Biochemist: What surface does this 72-residue minibinder cover on its target, a putative nucleotidase from Actinomycetes?

The target: MLSIMTERAMAVFDVDGVVADVRHRLRHIANRPRNWPAFFAAAGRDPLLAEGADLVREYARDHELVWLTGRPERLRAVTERWFVERGLPAGRLLMRGDDDRRPARDFKAGRLERLAAQGTIAVVVDDDPDVVRRLKRDGYPVRLADWVPHAASLRAAQERDGRT

The starting binder: GDDGVVADMTIEQNRVMIKATLWDIEDDQADFEREAAKGLTEEERAKFAQDAVANLRFLAALRRKLAKLLAQ

The two are predicted to dock like this:
Amino acid sequence: MLSIMTERAMAVFDVDGVVADVRHRLRHIANRPRNWPAFFAAAGRDPLLAEGADLVREYARDHELVWLTGRPERLRAVTERWFVERGLPAGRLLMRGDDDRRPARDFKAGRLERLAAQGTIAVVVDDDPDVVRRLKRDGYPVRLADWVPHAASLRAAQERDGRT
Amino acid sequence: GDDGVVADMTIEQNRVMIKATLWDIEDDQADFEREAAKGLTEEERAKFAQDAVANLRFLAALRRKLAKLLAQ
């Protein structure tokens, strides 16, 4: 009877636009042809977004931290190093498969369904309005991260984060 | 230009970039169809055309490089 359901509730955080400021690398995908390799190669230099970092640390005191990112699996090592370098708490890192073309909202909804089978989700923090709308519709306690101004290039990056 | 981006690619990097460029072409076509249904200004239409040409030229450069790499 005692199961993982009695463990700490999970706090699920996106990376890009929540704790990682990707704006410095958007130039690589602003024009055609888009330079996806340069865009991803610059990820290790993302500045920390203080607003997101503060929120992550607040939740991590009493929750199991889970990172749910559209970043492709091939960026795992860079992303893990970046967390350490920026002083972010350790947590499970769930990433998009390198060939997963699903929209971010569908990819993230699927991973959240699996997480919800493992325990209680106390919060999901994401900056993508389409993801937020989908996850609210699915019944998750979602909090929109709105501290980075939205631009067409940022949306394109979020939708394409796992596709290349 | 495009030659600089492709000059040092491995076969695997080239294949990834071809896939990404094909996906960009597909997504841009979908965006064009959606925006064209709403009505495009002359400037917007020219931009879609310019972007399509840029992607096609890059795809051709990537495919030439891949053929060369596979022949070695």

Structural biologist: An arginine-rich one. The binder's second and third helices cover target Arg32 through Pro37, along with Asp99, Arg101, Arg160 and Arg163. Every structure and effect on binding here is computed, not measured.

Biochemist: Does D28A favour binding or disfavour it?

Structural biologist: Disfavours it, by prediction. Binder Asp28, in helix 2, forms a salt bridge with target Arg32, whereas alanine only rests against it. The binder shifts, losing its hydrogen bond from Asp24 to target Trp36 and its Ala54 and Asn55 contacts with Arg32. The charge probably helps position it.

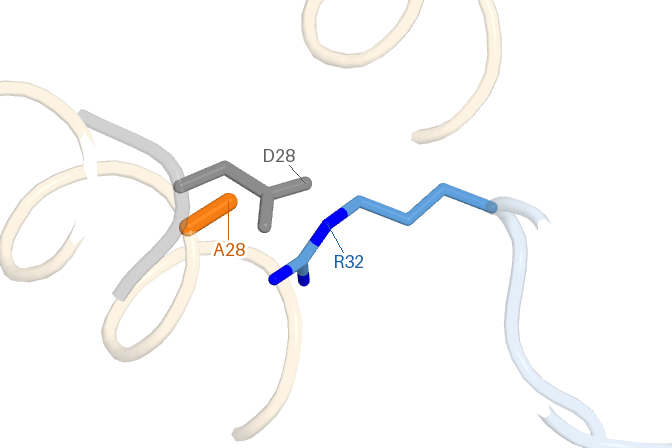
D28A beside target Arg32, with the old side chain gray, the new one orange and target residues blue. The close-ups each come from a single predicted structure, whose polar contacts are dashed; some don't hold up in repeat predictions, and the text doesn't count them.

Biochemist: Do M17G and A20Q together strengthen or weaken the complex?

Structural biologist: They strengthen it greatly in the model, and this candidate becomes the baseline. In helix 2, Met17 lies against target Asn35 and Pro37, while glycine just grazes Pro37. Binder Gln20 keeps alanine's contact with target Trp36 and trades Thr164 for Arg163. Binder Met9, Val16 and Asp24 gain contacts with target Pro37, Arg74 and Arg163, respectively. Removing bulk may let the helix settle, but this pair alone cannot assign credit.

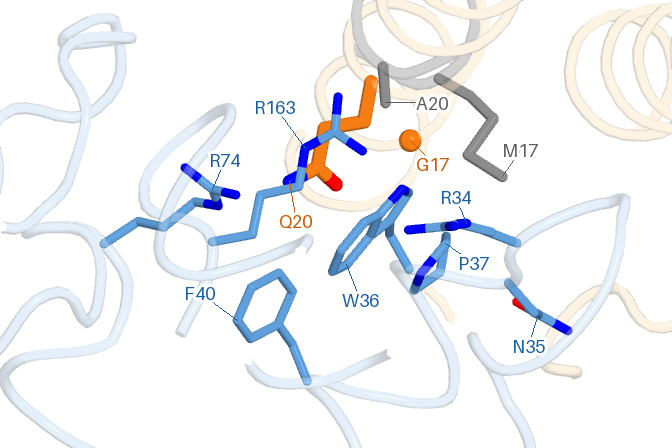
M17G and A20Q, with target Asn35, Trp36, Pro37 and Arg163.

Biochemist: For L62W, which way does binding move?

Structural biologist: Upward: predicted binding improves, and the baseline adopts it. Leucine in helix 3 hardly reaches target Pro37, while tryptophan packs against it, plausibly because a broad aromatic face suits the proline ring. Binder Gln13 and Val16 also meet Pro37 now.

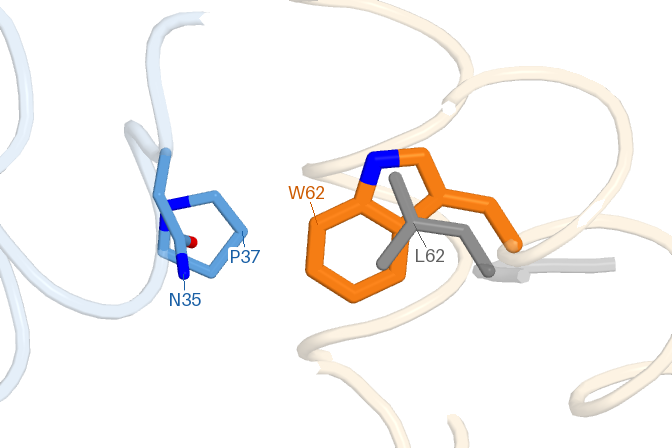
L62W near target Asn35 and Pro37.

Biochemist: Do Q20Y and N55D favour binding or disfavour it?

Structural biologist: Neither, the prediction suggests, so neither is kept. Binder Tyr20 adds target Phe40 and Arg74 to its contacts, hydrogen bonding to Arg74 instead of Arg163. In helix 3, Asp55 turns a glancing contact with target Arg32 into a salt bridge. The added contacts don't explain the lack of gain.

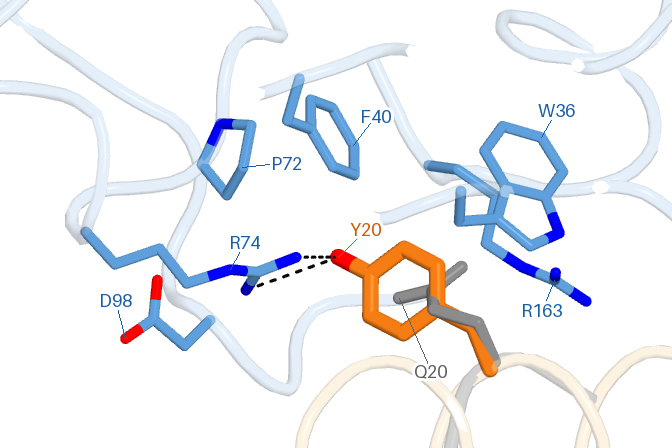
Q20Y among target Trp36, Phe40, Arg74 and Arg163.

Biochemist: Does Q13L strengthen or weaken the complex?

Structural biologist: Weakens it sharply, as modelled. This helix 2 position leaves target Pro37 for Phe40, Ala41 and Leu75. Those neighbours suit leucine, but binder Val16 also loses Pro37, and binder Arg15 approaches the like charge of target Arg74. These costs may outweigh both the packing and a new salt bridge from binder Glu12 to Arg74.

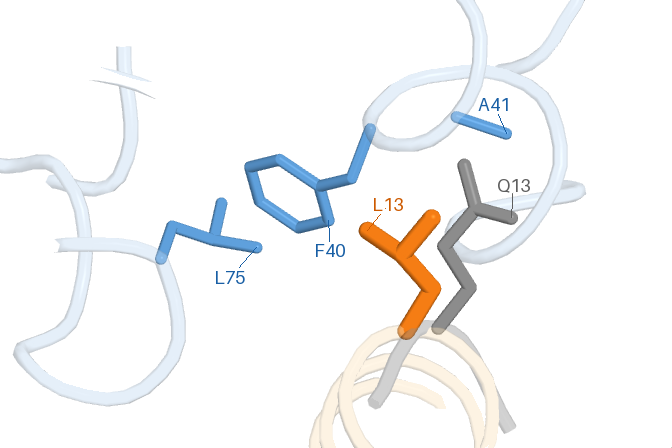
Q13L with target Phe40, Ala41 and Leu75, the old binder laid onto the new pose.

Biochemist: In which direction does W23Q take binding?

Structural biologist: Steeply downward, by prediction. Trp23, in helix 2, lies against target Asp99, Arg101 and Arg163. The glutamine candidate has no reliable placement, so I can only infer that a smaller, neutral amide offers those arginines too little.

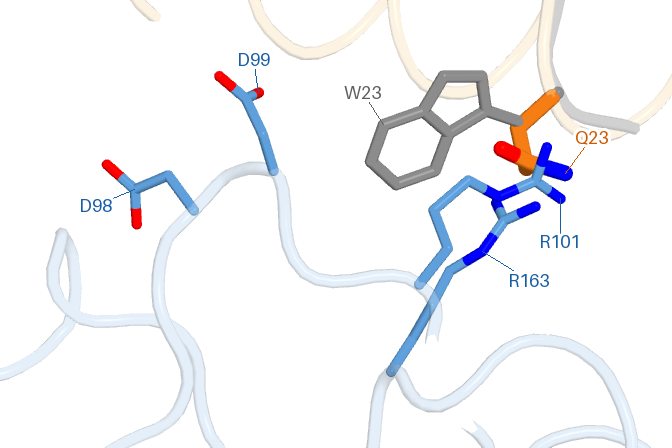
W23Q laid onto the earlier pose, near target Asp99, Arg101 and Arg163.

Biochemist: Does W23D favour binding or disfavour it?

Structural biologist: Strongly disfavours it in the model. Aspartate holds none of tryptophan's contacts, perhaps being too short to reach the arginines. The binder shifts, its Gln13 and Val16 leave target Pro37, and its Lys19 loses a salt bridge to target Asp99.

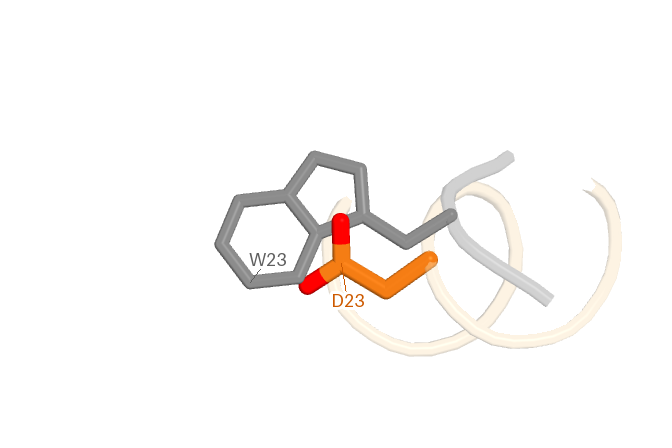
W23D, with the old binder laid onto the new pose.

Biochemist: Does reverting with Q20A strengthen or weaken the complex?

Structural biologist: Neither, as computed, and Gln20 stays. Alanine still touches target Trp36 but gives up the hydrogen bonds to Arg163. Those seem dispensable, which points to M17G as the likelier source of the earlier paired gain.

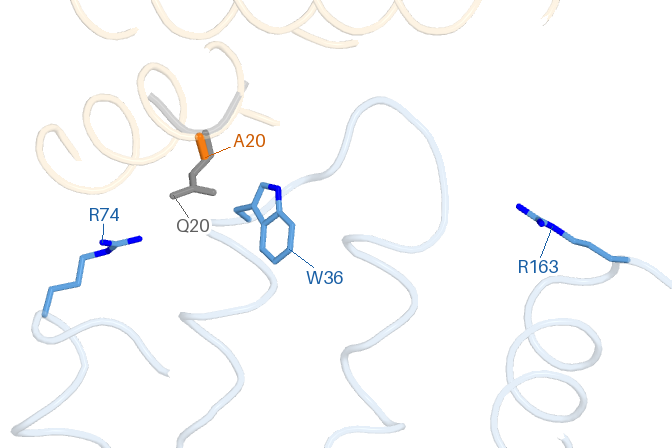
Q20A beside target Trp36, Arg74 and Arg163.

Biochemist: Which way does binding go with D27Y and F58Y?

Structural biologist: Downward: predicted binding deteriorates greatly. In helix 2, Tyr27 exchanges aspartate's salt bridges to target Arg101 and Arg163 for packing against Asp161. In helix 3, Tyr58 keeps phenylalanine's contacts with target Pro33 and Asn35 and adds a hydrogen bond to the latter. Either change could be responsible.

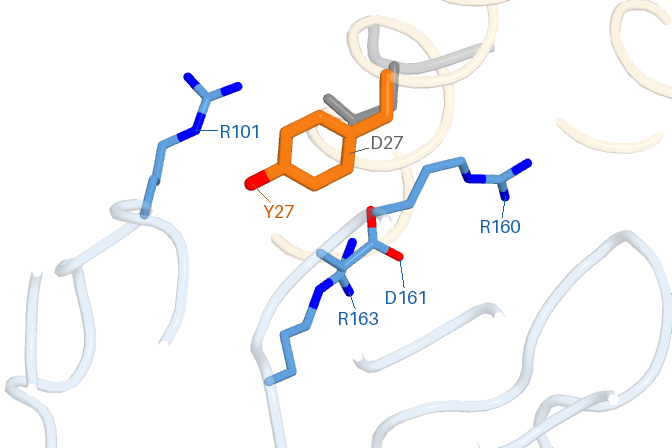
D27Y among target Arg101, Arg160, Asp161 and Arg163.

Biochemist: Do W23I and N55A favour binding or disfavour it?

Structural biologist: They are predicted to disfavour it heavily, and no dependable arrangement emerges. Binder Asn55 only brushes target Arg32 and Pro33, so I suspect the loss of the binder's Trp23 ring, though the changes aren't separated.

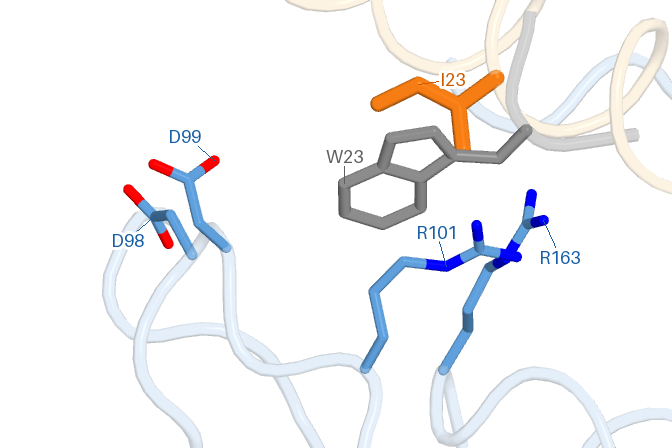
W23I laid onto the earlier pose, near target Asp99, Arg101 and Arg163.

Biochemist: Does D24K strengthen or weaken the complex?

Structural biologist: Weakens it severely in the model, leaving its geometry uncertain. Asp24, in helix 2, hydrogen bonds to target Trp36 and pairs with Arg163. Lysine cannot accept that hydrogen bond and would presumably repel the arginine.

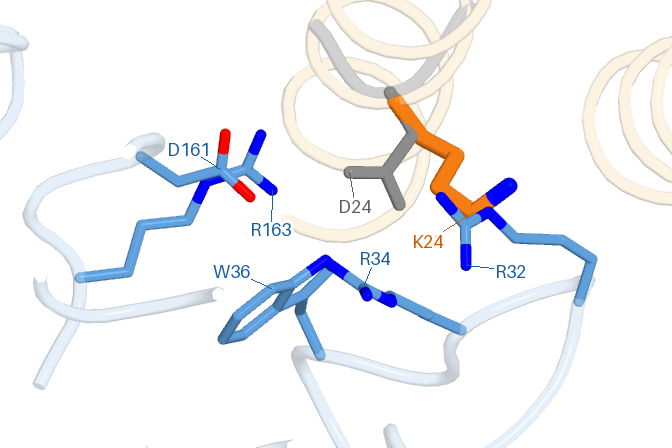
D24K laid onto the earlier pose, near target Arg34, Trp36 and Arg163.

Biochemist: For R34E on the binder, which way does binding move?

Structural biologist: No clear movement is predicted, and the baseline stands. Neither side chain at this helix 2 position holds a target contact, which may be why reversing the charge matters so little.

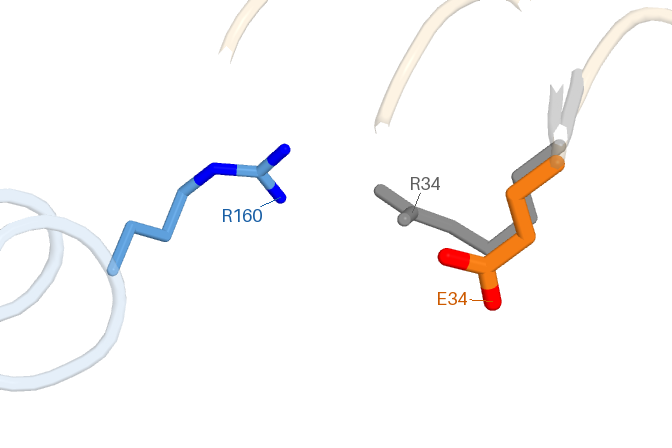
Binder change R34E, with target Arg160.

Biochemist: Do D28L and F58I favour binding or disfavour it?

Structural biologist: Greatly disfavour it, as computed, with no trustworthy pose to inspect. The binder loses both the acid that pairs with target Arg32 and the ring that covers Pro33 and Asn35. I can't divide the cost between them.

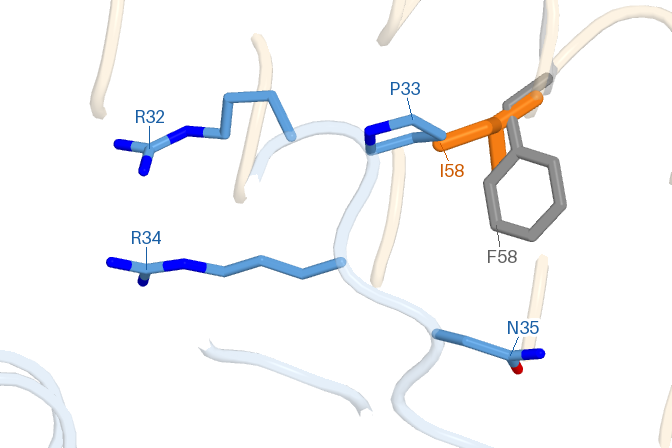
F58I laid onto the earlier pose, near target Pro33 and Asn35.

Biochemist: Do D28G and R34P strengthen or weaken the complex?

Structural biologist: Weaken it, by prediction. Glycine removes the salt bridge to target Arg32, while binder position 34 still has no lasting contact. Both glycine and proline can also destabilize a helix, so the missing charge may be only part of the cause.

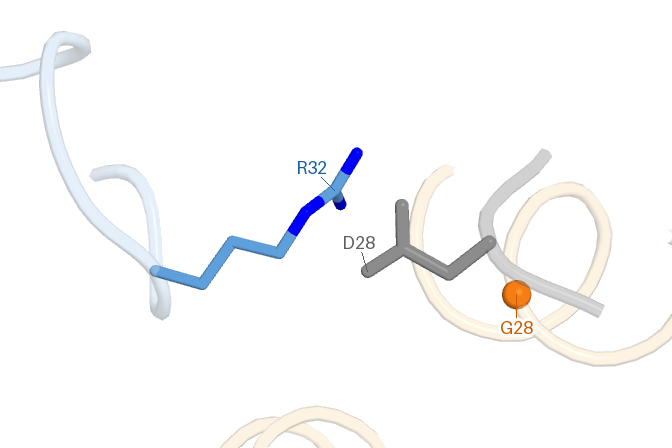
D28G beside target Arg32.

Biochemist: In which direction does D27I take binding?

Structural biologist: Neither way appreciably, in the model, so Asp27 stays. Isoleucine loses the bridges to target Arg101 and Arg163 but packs against Asp161, and relieving the repulsion between two acids may compensate. The earlier double tyrosine result therefore probably reflects more than lost salt bridges.

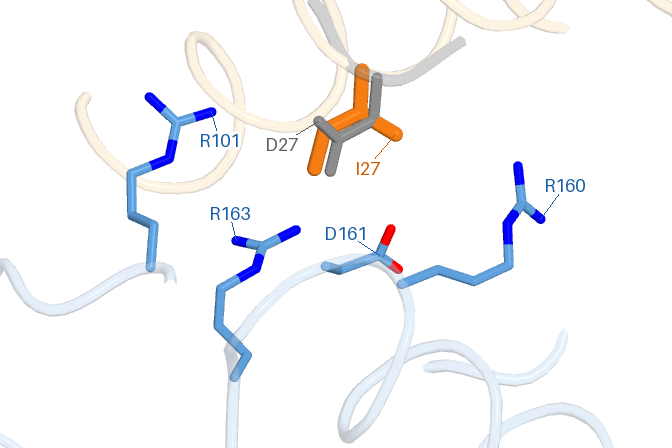
D27I among target Arg101, Arg160, Asp161 and Arg163.

Biochemist: Does D24K with F58L favour binding or disfavour it?

Structural biologist: Strongly disfavours it, by prediction, and the binder cannot be placed reliably. D24K alone does as much, removing the acid that meets target Trp36 and Arg163, so this says little about leucine against target Pro33 and Asn35.

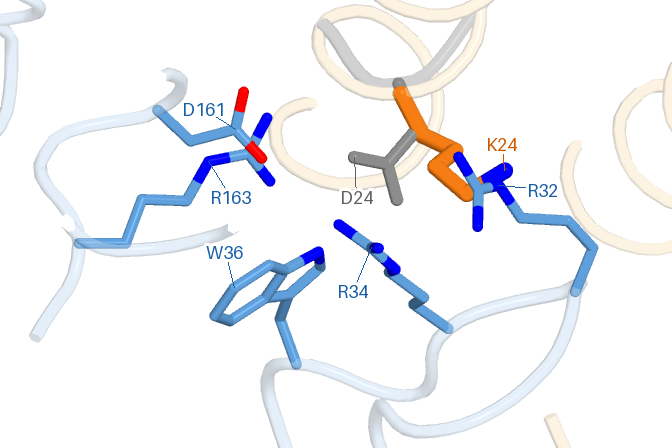
D24K laid onto the earlier pose, with target Arg32, Trp36 and Arg163.

Biochemist: Does D28E strengthen or weaken the complex?

Structural biologist: Neither, as modelled, and it isn't kept. Glutamate preserves the bridge to target Arg32 and also lies against it, while binder Gln13 loses target Pro37. Charge appears to matter more than length here.

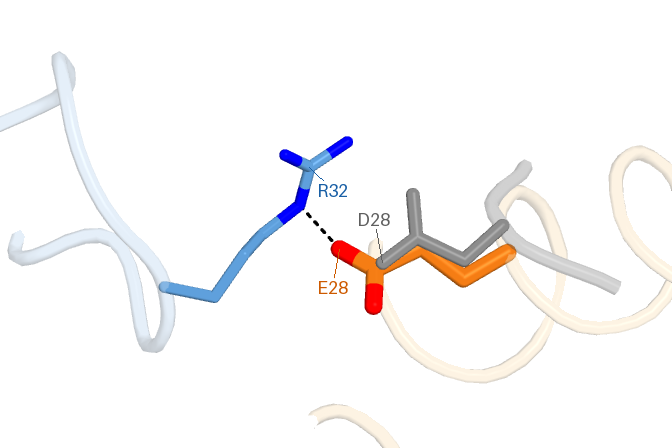
D28E beside target Arg32.

Biochemist: For W23E, which way does binding move?

Structural biologist: Predicted binding stays about level, and Trp23 remains. Glutamate replaces the ring's broad packing with salt bridges to target Arg101 and Arg163, although binder Gln20 loses a hydrogen bond and Asp27 a salt bridge to Arg163. It plausibly combines the charge glutamine lacks with the reach aspartate lacks.

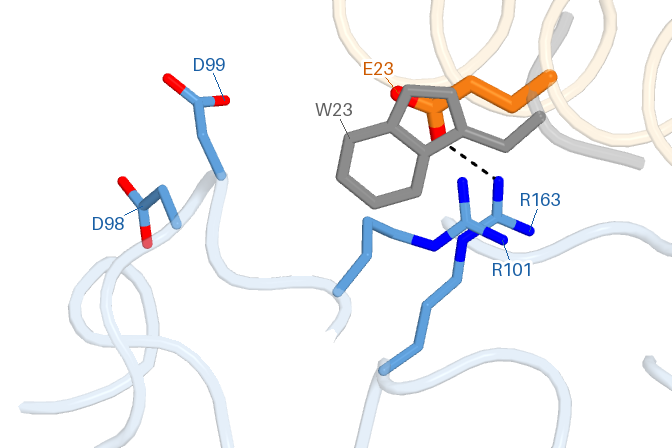
W23E near target Asp99, Arg101 and Arg163.

Biochemist: Which candidate ranks highest overall?

Structural biologist: The one carrying M17G, A20Q and L62W. It has a confidently modelled interface and is predicted to bind far better than the start.

Its sequence: GDDGVVADMTIEQNRVGIKQTLWDIEDDQADFEREAAKGLTEEERAKFAQDAVANLRFLAAWRRKLAKLLAQ

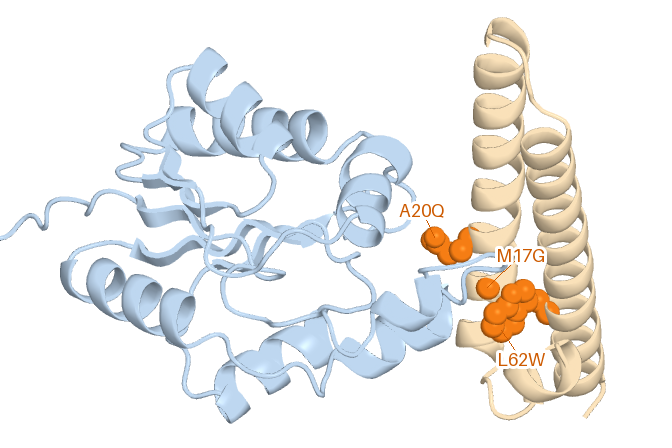
The whole final complex, with the target pale blue, the binder pale orange and side chains that differ from the start as orange spheres.

Biochemist: So what does this target want from a binder?

Structural biologist: The predictions favour acids facing its arginines: binder Asp24 for target Trp36 and Arg163, and aspartate or glutamate at binder position 28 for target Arg32. Binder position 23 suits tryptophan or glutamate against target Arg101 and Arg163. Around target Pro37, they favour binder Trp62, Gln13 and probably glycine at 17. Binder Phe58 is worth keeping against target Pro33, though it is never changed alone.

The binder tolerates alanine at 20, isoleucine at 27 and glutamate at 34. The predictions argue against lysine at 24, leucine at 13, removing the acid at 28, and glutamine, aspartate or probably isoleucine at 23.